An aspartate, paired with a second in the same loop, marked the binding site on the HTH-type transcriptional repressor of iron proteins A from Gammaproteobacteria. The binder was a nanobody, numbered here sequentially rather than by an antibody scheme.

Target sequence: MNVKTNLMGFDTDLYPQKVLALRVAGIEKEEEAPFHHHHKGQLVMPLTGFAKCYIDDAVWMVPAHCAVWIPSQVPHSNQISMDADVCMLFVDQDIIGMPNKACSLSVTPLLRELIIRLAQEQQNYAKEGAVARLVDVLVDELIVMPTEQFDFPIPSEARLYQIAQRLLTNPGDRKTVGEWAAQFAMSERTLARLVKQEIGLTFGRWRGQLHIVVALQKLSMGESVQRVAEDLGYESVSAFILFFKKTLGRPPKQYMKQR

Starting nanobody: QVQLVESGGGVVQPGRSLRLSCAASGSTSSISFMGWYRQAPGKQRELVASIFVRLRVKNYADSVKGRFTISRDNSKNTMYLQMNSLKPEDTAVYYCYANVKLDDPSGGYTYGDYWGQGTQVTVSS

A model of the two together, with the target as the first chain:
Amino acid sequence: MNVKTNLMGFDTDLYPQKVLALRVAGIEKEEEAPFHHHHKGQLVMPLTGFAKCYIDDAVWMVPAHCAVWIPSQVPHSNQISMDADVCMLFVDQDIIGMPNKACSLSVTPLLRELIIRLAQEQQNYAKEGAVARLVDVLVDELIVMPTEQFDFPIPSEARLYQIAQRLLTNPGDRKTVGEWAAQFAMSERTLARLVKQEIGLTFGRWRGQLHIVVALQKLSMGESVQRVAEDLGYESVSAFILFFKKTLGRPPKQYMKQR
Amino acid sequence: QVQLVESGGGVVQPGRSLRLSCAASGSTSSISFMGWYRQAPGKQRELVASIFVRLRVKNYADSVKGRFTISRDNSKNTMYLQMNSLKPEDTAVYYCYANVKLDDPSGGYTYGDYWGQGTQVTVSS
Repeated sequence: MNVKTNLMGFDTDLYPQKVLALRVAGIEKEEEAPFHHHHKGQLVMPLTGFAKCYIDDAVWMVPAHCAVWIPSQVPHSNQISMDADVCMLFVDQDIIGMPNKACSLSVTPLLRELIIRLAQEQQNYAKEGAVARLVDVLVDELIVMPTEQFDFPIPSEARLYQIAQRLLTNPGDRKTVGEWAAQFAMSERTLARLVKQEIGLTFGRWRGQLHIVVALQKLSMGESVQRVAEDLGYESVSAFILFFKKTLGRPPKQYMKQR
Repeated sequence: QVQLVESGGGVVQPGRSLRLSCAASGSTSSISFMGWYRQAPGKQRELVASIFVRLRVKNYADSVKGRFTISRDNSKNTMYLQMNSLKPEDTAVYYCYANVKLDDPSGGYTYGDYWGQGTQVTVSS
């Protein structure tokens, strides 16, 4: 059963069911409108394409084999790619074991199929019965998924904010920490300290997260690994592949083929 | 704690403009998201426009796209809603909203919702 692509009219708080699933499929996709303030947390799981999300002061990219968890009452905005087929899962805030911070999940094939199956059911399913048992199993799987952080955090400090904006505009900018620091009248040590304080990462790892976000988007759109390496300013395709494998555990082609 | 004070509401004729202001005070550095909501008589409160403070990403309800503009002055901790080409269906009480994100010692965040008291906008001939 296809749910309409416009999610602004769907109010999860009207449903007492502890878990709701929707599947958004179709050719006409629009950027999601501003969130409604609702009590359920949200999982965004693309089946094809990708979702770009704004959550917790960061830009997130969610490709077809990942999901992002958004805790209840967290402001967010989702932009679904034009070719996407996306499952949305809404989880009551009373469910024990869900993270209280936005995170990425590596969704198992079992959990993915349970979510797809639940999305085929009517939202007002019975409190007891086969669908309720399906939901119980789904929750058991969901609360044990490993969490990760595949986001590009945006700092509040004025000079770091400008660096982040320049990197978003040109992700292939390979200026060293020293070169960025000089451009903003800082020592390299000061820049490194501010990034660590605000973001919790080294500068190199912070930029690396942007490279992963951009790489996943470009690869999901069908760009070649070579083109992505060039766009991100890597010296060679091999250097990019090594970075990608080290960060995500698999080379780009293999990673993008997994379901 | 955050306090929100709206101003700028009033009675106007269709086709005219109003500008709403929402001044934030208190622990404003933790505000991560701000928005304007409205509630017409007999209807539920609905989001009109929002802004993600750090990301500077703005969103609008379909009914107001192209007519309303949200903006924020970081130096004054004030959010604005410029409402042009007003229609009778825009009549409502308009509320300022802010979401606060605080680090949680247990690893994660706690979130706080803050609302203004509302300002009436009436569009009638």

At the outset, the binder's CDR2 lay against target Tyr54, Asp57 and Ile154, CDR1 against target Phe35 and Pro75, and CDR3 around target Asp56. Each design was compared with its parent, the best design up to that point. All structures were predicted, and all effects came from comparing the modelled interfaces, not from measurement.

## Design 1

The Phe33Leu/Tyr109Glu variant was predicted to associate far less readily than the parent. No reliable pose emerged. Phe33 in CDR1 had rested on target Phe35 and Pro75, and Tyr109 in CDR3 on target Asp56 and Lys101. Both rings were removed, and a carboxylate near that aspartate may have been repelled.

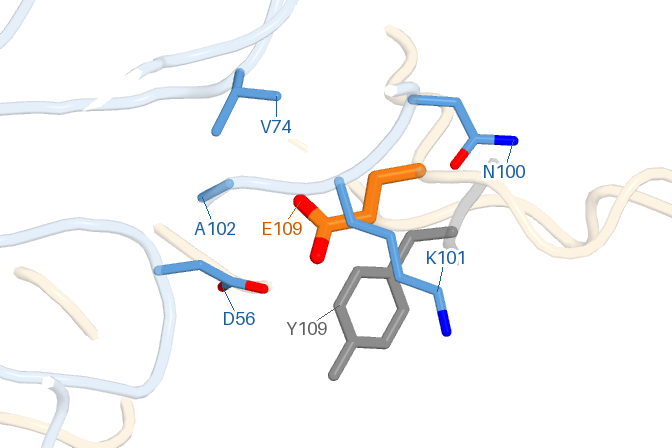
Tyr109Glu near target Asp56, Val74 and Lys101, with the old side chain gray, the new one orange and target residues blue. The close-ups each come from a single predicted structure, whose polar contacts are dashed; the text goes by what most predictions agree on, which may be fewer bonds.

## Design 2

When the binder carried Leu55Tyr, Gly108Ser and Asp113Glu, its predicted affinity fell sharply. Leu55 in CDR2 had nestled among target Tyr54, Asp57, Ala58 and Ile154. In CDR3, Gly108 had grazed target Asn100 and Lys101, and Asp113 had hydrogen-bonded to target His37. Without a credible complex, the cause remained unassigned.

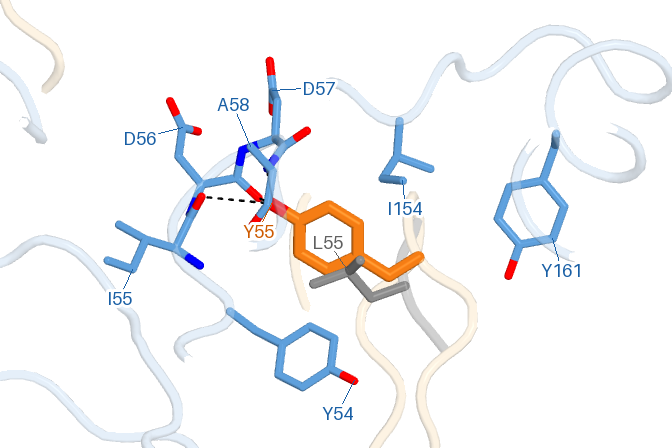
Leu55Tyr with target Tyr54, Asp57, Ala58 and Ile154.

## Design 3

Introduced into the parent, Ser50Gln and Asn59Arg produced no net change in modelled binding. These CDR2 positions, previously little engaged, now lay along target Glu32 to Phe35 and formed hydrogen bonds to its backbone. However, the pose shifted and CDR2 lost contact with target Tyr54, Ala58 and Ser77, perhaps cancelling the gains. The parent was retained.

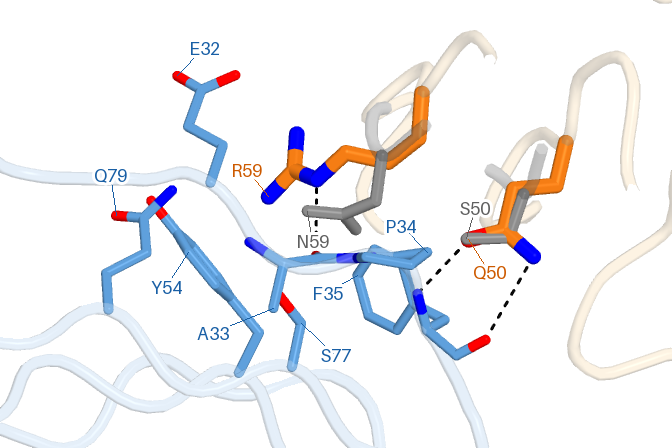
Asn59Arg and Ser50Gln with target Glu32, Ala33, Pro34 and Phe35.

## Design 4

For Ser50Asn with Tyr97Phe, the model indicated severely impaired binding. Ser50 had lacked a steady contact, and Tyr97 in CDR3 had only brushed target Phe35. These sparse contacts did not explain why the variant had no dependable pose.

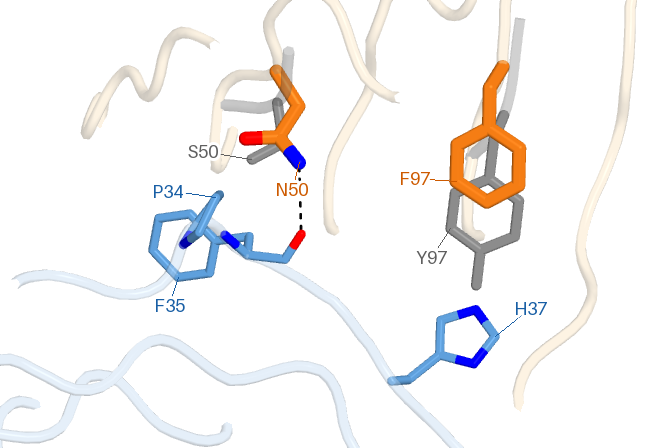
Ser50Asn and Tyr97Phe near target Pro34, Phe35 and His37.

## Design 5

With Phe33Ile and Lys101Arg, predicted affinity improved over the parent. Ile33 kept the contacts with target Phe35 and Pro75. In CDR3, Lys101 had formed a salt bridge to target Asp57, whereas Arg101 bridged to Asp56 as well, as its broad guanidinium group allows. This plausibly helped, although the replacements were not tested separately. Both were carried forward.

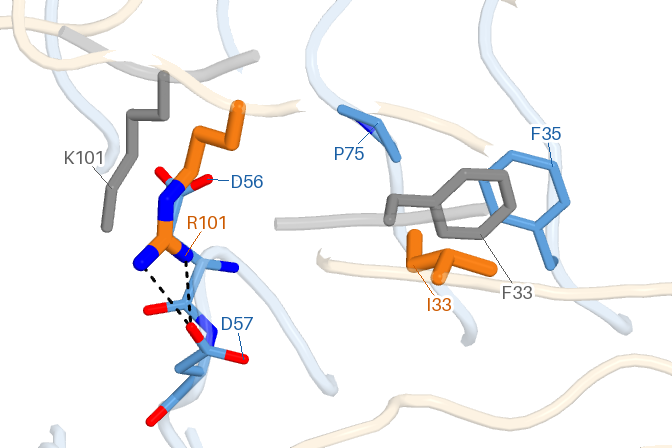
Lys101Arg and Phe33Ile with target Phe35, Asp56, Asp57 and Pro75.

## Design 6

The Leu55Phe/Val57Leu variant was predicted to associate more readily than its parent. Phe55 preserved the leucine's contacts and added target Asp56 and Val59. Leu57, also in CDR2, reached beyond target Tyr54 to Ala33 and Phe35. The larger nonpolar side chains apparently covered this surface more fully, despite a lost hydrogen bond from binder Arg56 to target Tyr161. This design became the parent.

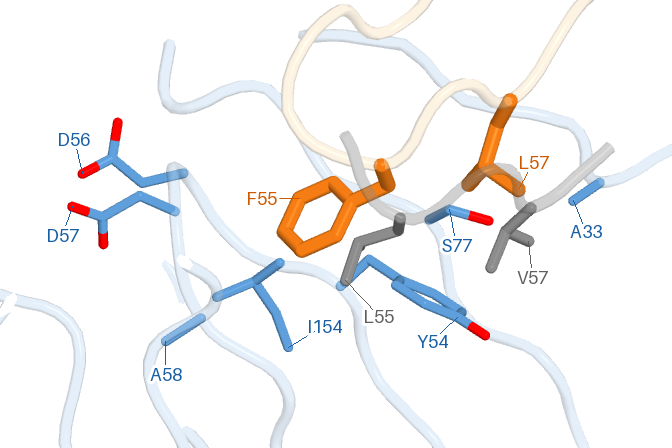
Leu55Phe and Val57Leu with target Ala33, Tyr54, Asp56 and Ile154.

## Design 7

Once the binder carried Phe55Glu, its computed affinity dropped steeply. No convincing pose remained. Glutamate probably suited this site poorly because it removed the ring from target Tyr54, Val59 and Ile154 and brought negative charge beside target Asp56 and Asp57.

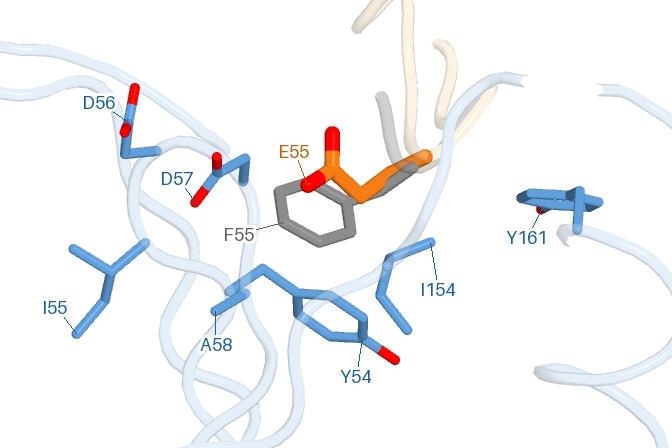
Phe55Glu, laid onto the earlier design's pose, with target Tyr54, Asp56, Asp57 and Ile154.

## Design 8

Together, Ser32Arg, Lys58Thr and Asp113Glu produced a gain in predicted binding. Ser32 in CDR1 had scarcely reached target Pro75, but Arg32 formed salt bridges with target Asp56 and Asp57. Thr58 and Glu113 stayed peripheral, and binder Arg56 regained its bond to target Tyr161. Charge pairing was the likeliest explanation, though it was not isolated. All three replacements were kept.

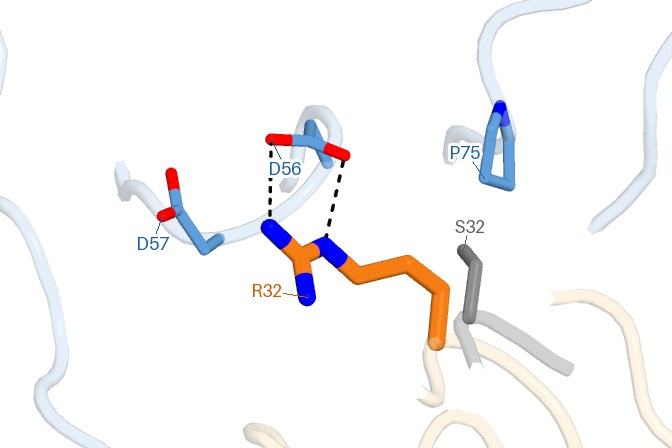
Ser32Arg with target Asp56, Asp57 and Pro75.

## Design 9

Modelling of Ile33Leu, Ile51Val and Tyr111Phe showed impaired binding. Leu33 held target Phe35 but lost Pro75, while position 51 remained marginal. Phe111 in CDR3 still covered target Gln73, Val74 and Pro75 but lacked the hydroxyl that had bonded to target Asp56. Either loss could have contributed, and the parent stood.

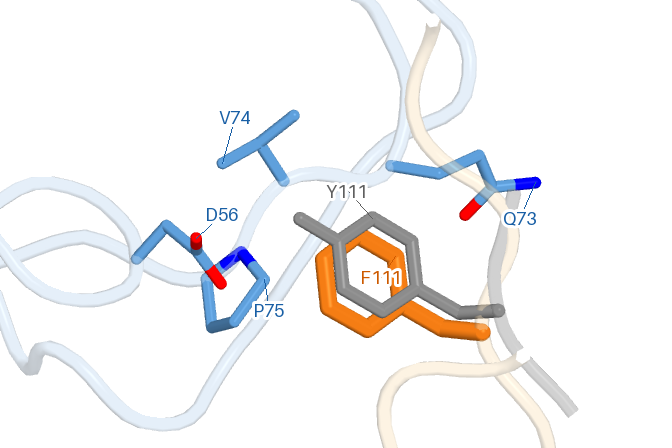
Tyr111Phe with target Asp56, Gln73, Val74 and Pro75.

## Design 10

With Phe52Gly, Arg54Lys and Tyr109Asn, expected affinity was greatly diminished. Phe52 in CDR2 had spanned target Phe35, Tyr54, Asp56, Pro75 and His76, and glycine left almost none of this contact. Asn109 likewise gave up most of the tyrosine's packing. Binder Lys54 preserved the salt bridge to target Asp57, so the missing rings seemed the more probable cause.

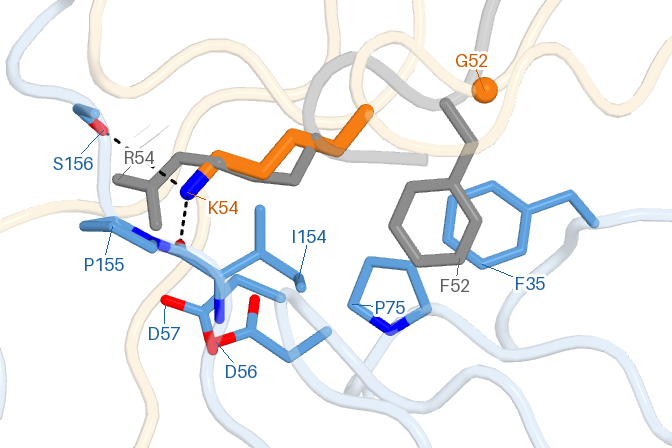
Arg54Lys and Phe52Gly with target Phe35, Asp57, Pro75 and Ile154.

## Design 11

The Ser50Asp variant was predicted to associate less readily than the parent. Both side chains lay against target Phe35, an unfavorable neighbor for a partly buried carboxylate. Elsewhere, binder Arg32 loosened from target Asp57, and binder Asn59 lost its bond to the target Phe35 backbone. These small changes gave no firm explanation.

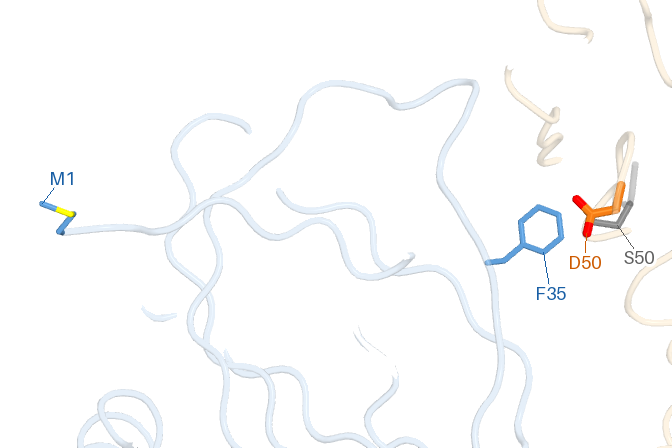
Ser50Asp with target Met1 and Phe35.

## Design 12

When the binder carried Phe55Ser and Leu57Asp, its modelled affinity fell markedly. It adopted a different pose, with the new residues at target Glu235, Ser236 and Val237. Small polar side chains presumably could not replace the nonpolar contacts around target Phe35, Tyr54 and Ile154.

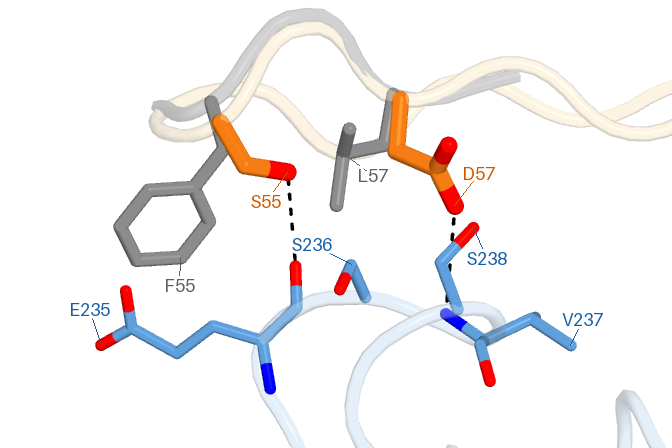
Phe55Ser and Leu57Asp, with the old binder laid onto the new pose, near target Glu235, Ser236 and Val237.

## Design 13

Introduced into the parent, Leu57Ala and Tyr109Ser produced a large loss in predicted binding. The complex could not be modelled with confidence. Leu57 had contacted target Phe35 and Tyr54, while Tyr109 had stretched across target Asp56, Pro71, Val74 and Asn100 to Ala102. Shortening both probably removed too much packing surface.

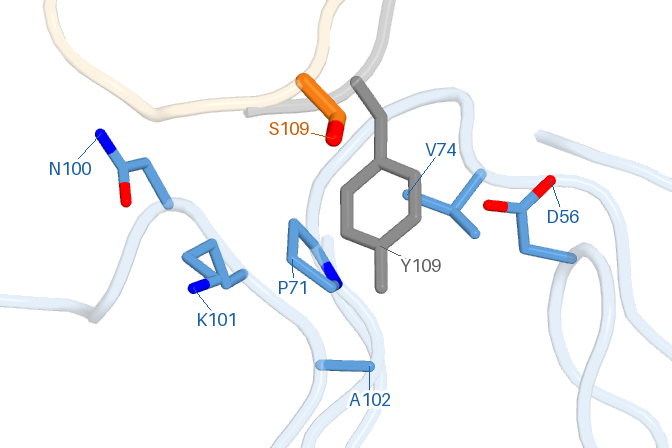
Tyr109Ser with target Asp56, Pro71, Val74 and Lys101.

## Design 14

For Ile51Trp, Leu57Arg and Glu113His, the prediction was strongly impaired binding. No pose was trustworthy. Ile51 and Glu113 had been marginal to the interface, whereas Arg57 put a charge where leucine had met target Phe35 and Tyr54. The bulky tryptophan might also have distorted CDR2.

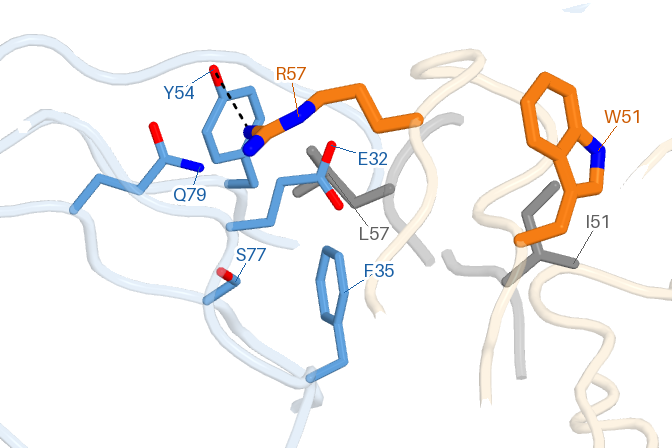
Leu57Arg and Ile51Trp near target Glu32, Phe35 and Tyr54.

## Design 15

With Phe52Val, Leu57Arg and Asn59Ile, computed affinity was far below the parent's. The pose was again unresolved. All three original residues had contacted target Phe35, so the combination probably dismantled the packing around that ring. Isoleucine also lacked the amide with which Asn59 could bond to the target backbone.

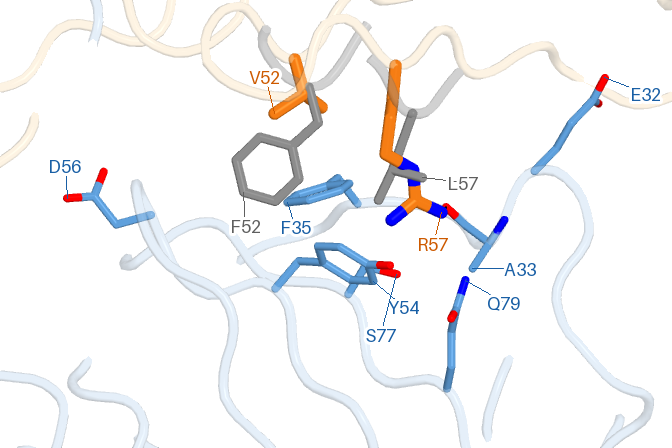
Leu57Arg and Phe52Val near target Phe35, Tyr54 and Asp56.

## Design 16

The Thr58Val/Tyr109Trp variant was predicted to associate about as readily as the parent. Position 58 stayed at the margin. Trp109 lost target Pro71 but still covered target Asp56, Val74, Lys101 and Ala102, suggesting that another large aromatic could serve here. Neither replacement was kept.

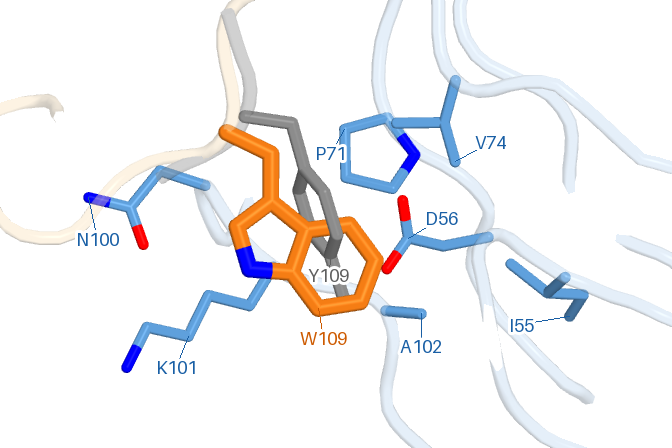
Tyr109Trp with target Asp56, Val74, Lys101 and Ala102.

## Design 17

When the binder carried Asn99Tyr, its predicted affinity rose. Asn99 in CDR3 had hardly reached target His37 and Pro75. Tyrosine rested against both and hydrogen-bonded to target His37 and the Gln73 backbone, so its length and hydroxyl appeared to suit the gap. Binder Arg32 and Asn59 lost the same contacts as in Design 11, suggesting that those were dispensable. The replacement was kept.

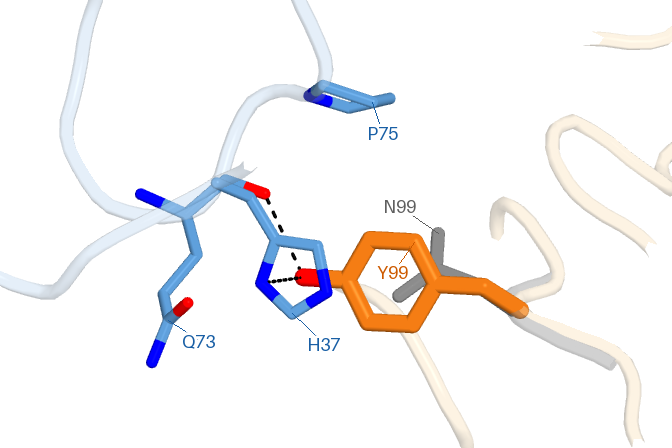
Asn99Tyr with target His37, Gln73 and Pro75.

## Interface requirements

Design 17 was the best overall, with a confidently modelled interface and predicted binding far better than at the start. It carried Ser32Arg, Phe33Ile, Leu55Phe, Val57Leu, Lys58Thr, Asn99Tyr, Lys101Arg and Asp113Glu.

Final nanobody: QVQLVESGGGVVQPGRSLRLSCAASGSTSSIRIMGWYRQAPGKQRELVASIFVRFRLTNYADSVKGRFTISRDNSKNTMYLQMNSLKPEDTAVYYCYAYVRLDDPSGGYTYGEYWGQGTQVTVSS

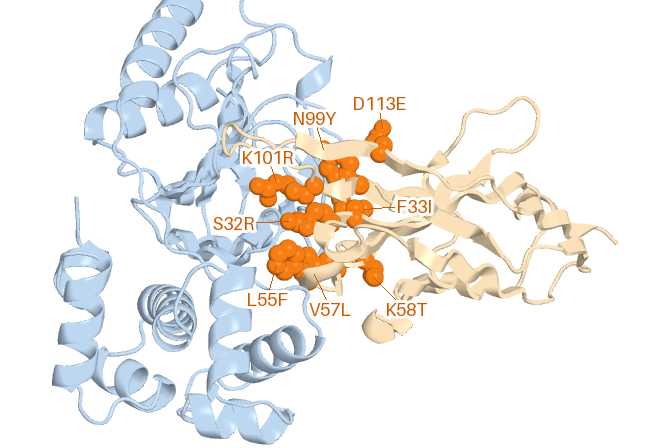
The final complex, with the target pale blue, the binder pale orange and side chains that differ from the start as orange spheres.

The predictions favored positive charge facing target Asp56 and Asp57, supplied by binder Arg32, Arg54 and Arg101. They also favored nonpolar packing: binder Ile33, Phe52 and Leu57 around target Phe35, and binder Phe55 against target Tyr54, Val59 and Ile154. In CDR3, they favored a large aromatic at 109 and tyrosines at 99 and 111, which combined ring contacts near target Pro75 with hydrogen bonds.

The clearest replacements to avoid were acidic ones at binder positions 50 and 55, each tested alone. Designs with small or charged residues at 57 or 109, or without the ring at 52, also had much weaker predicted binding, although those replacements always came in combination.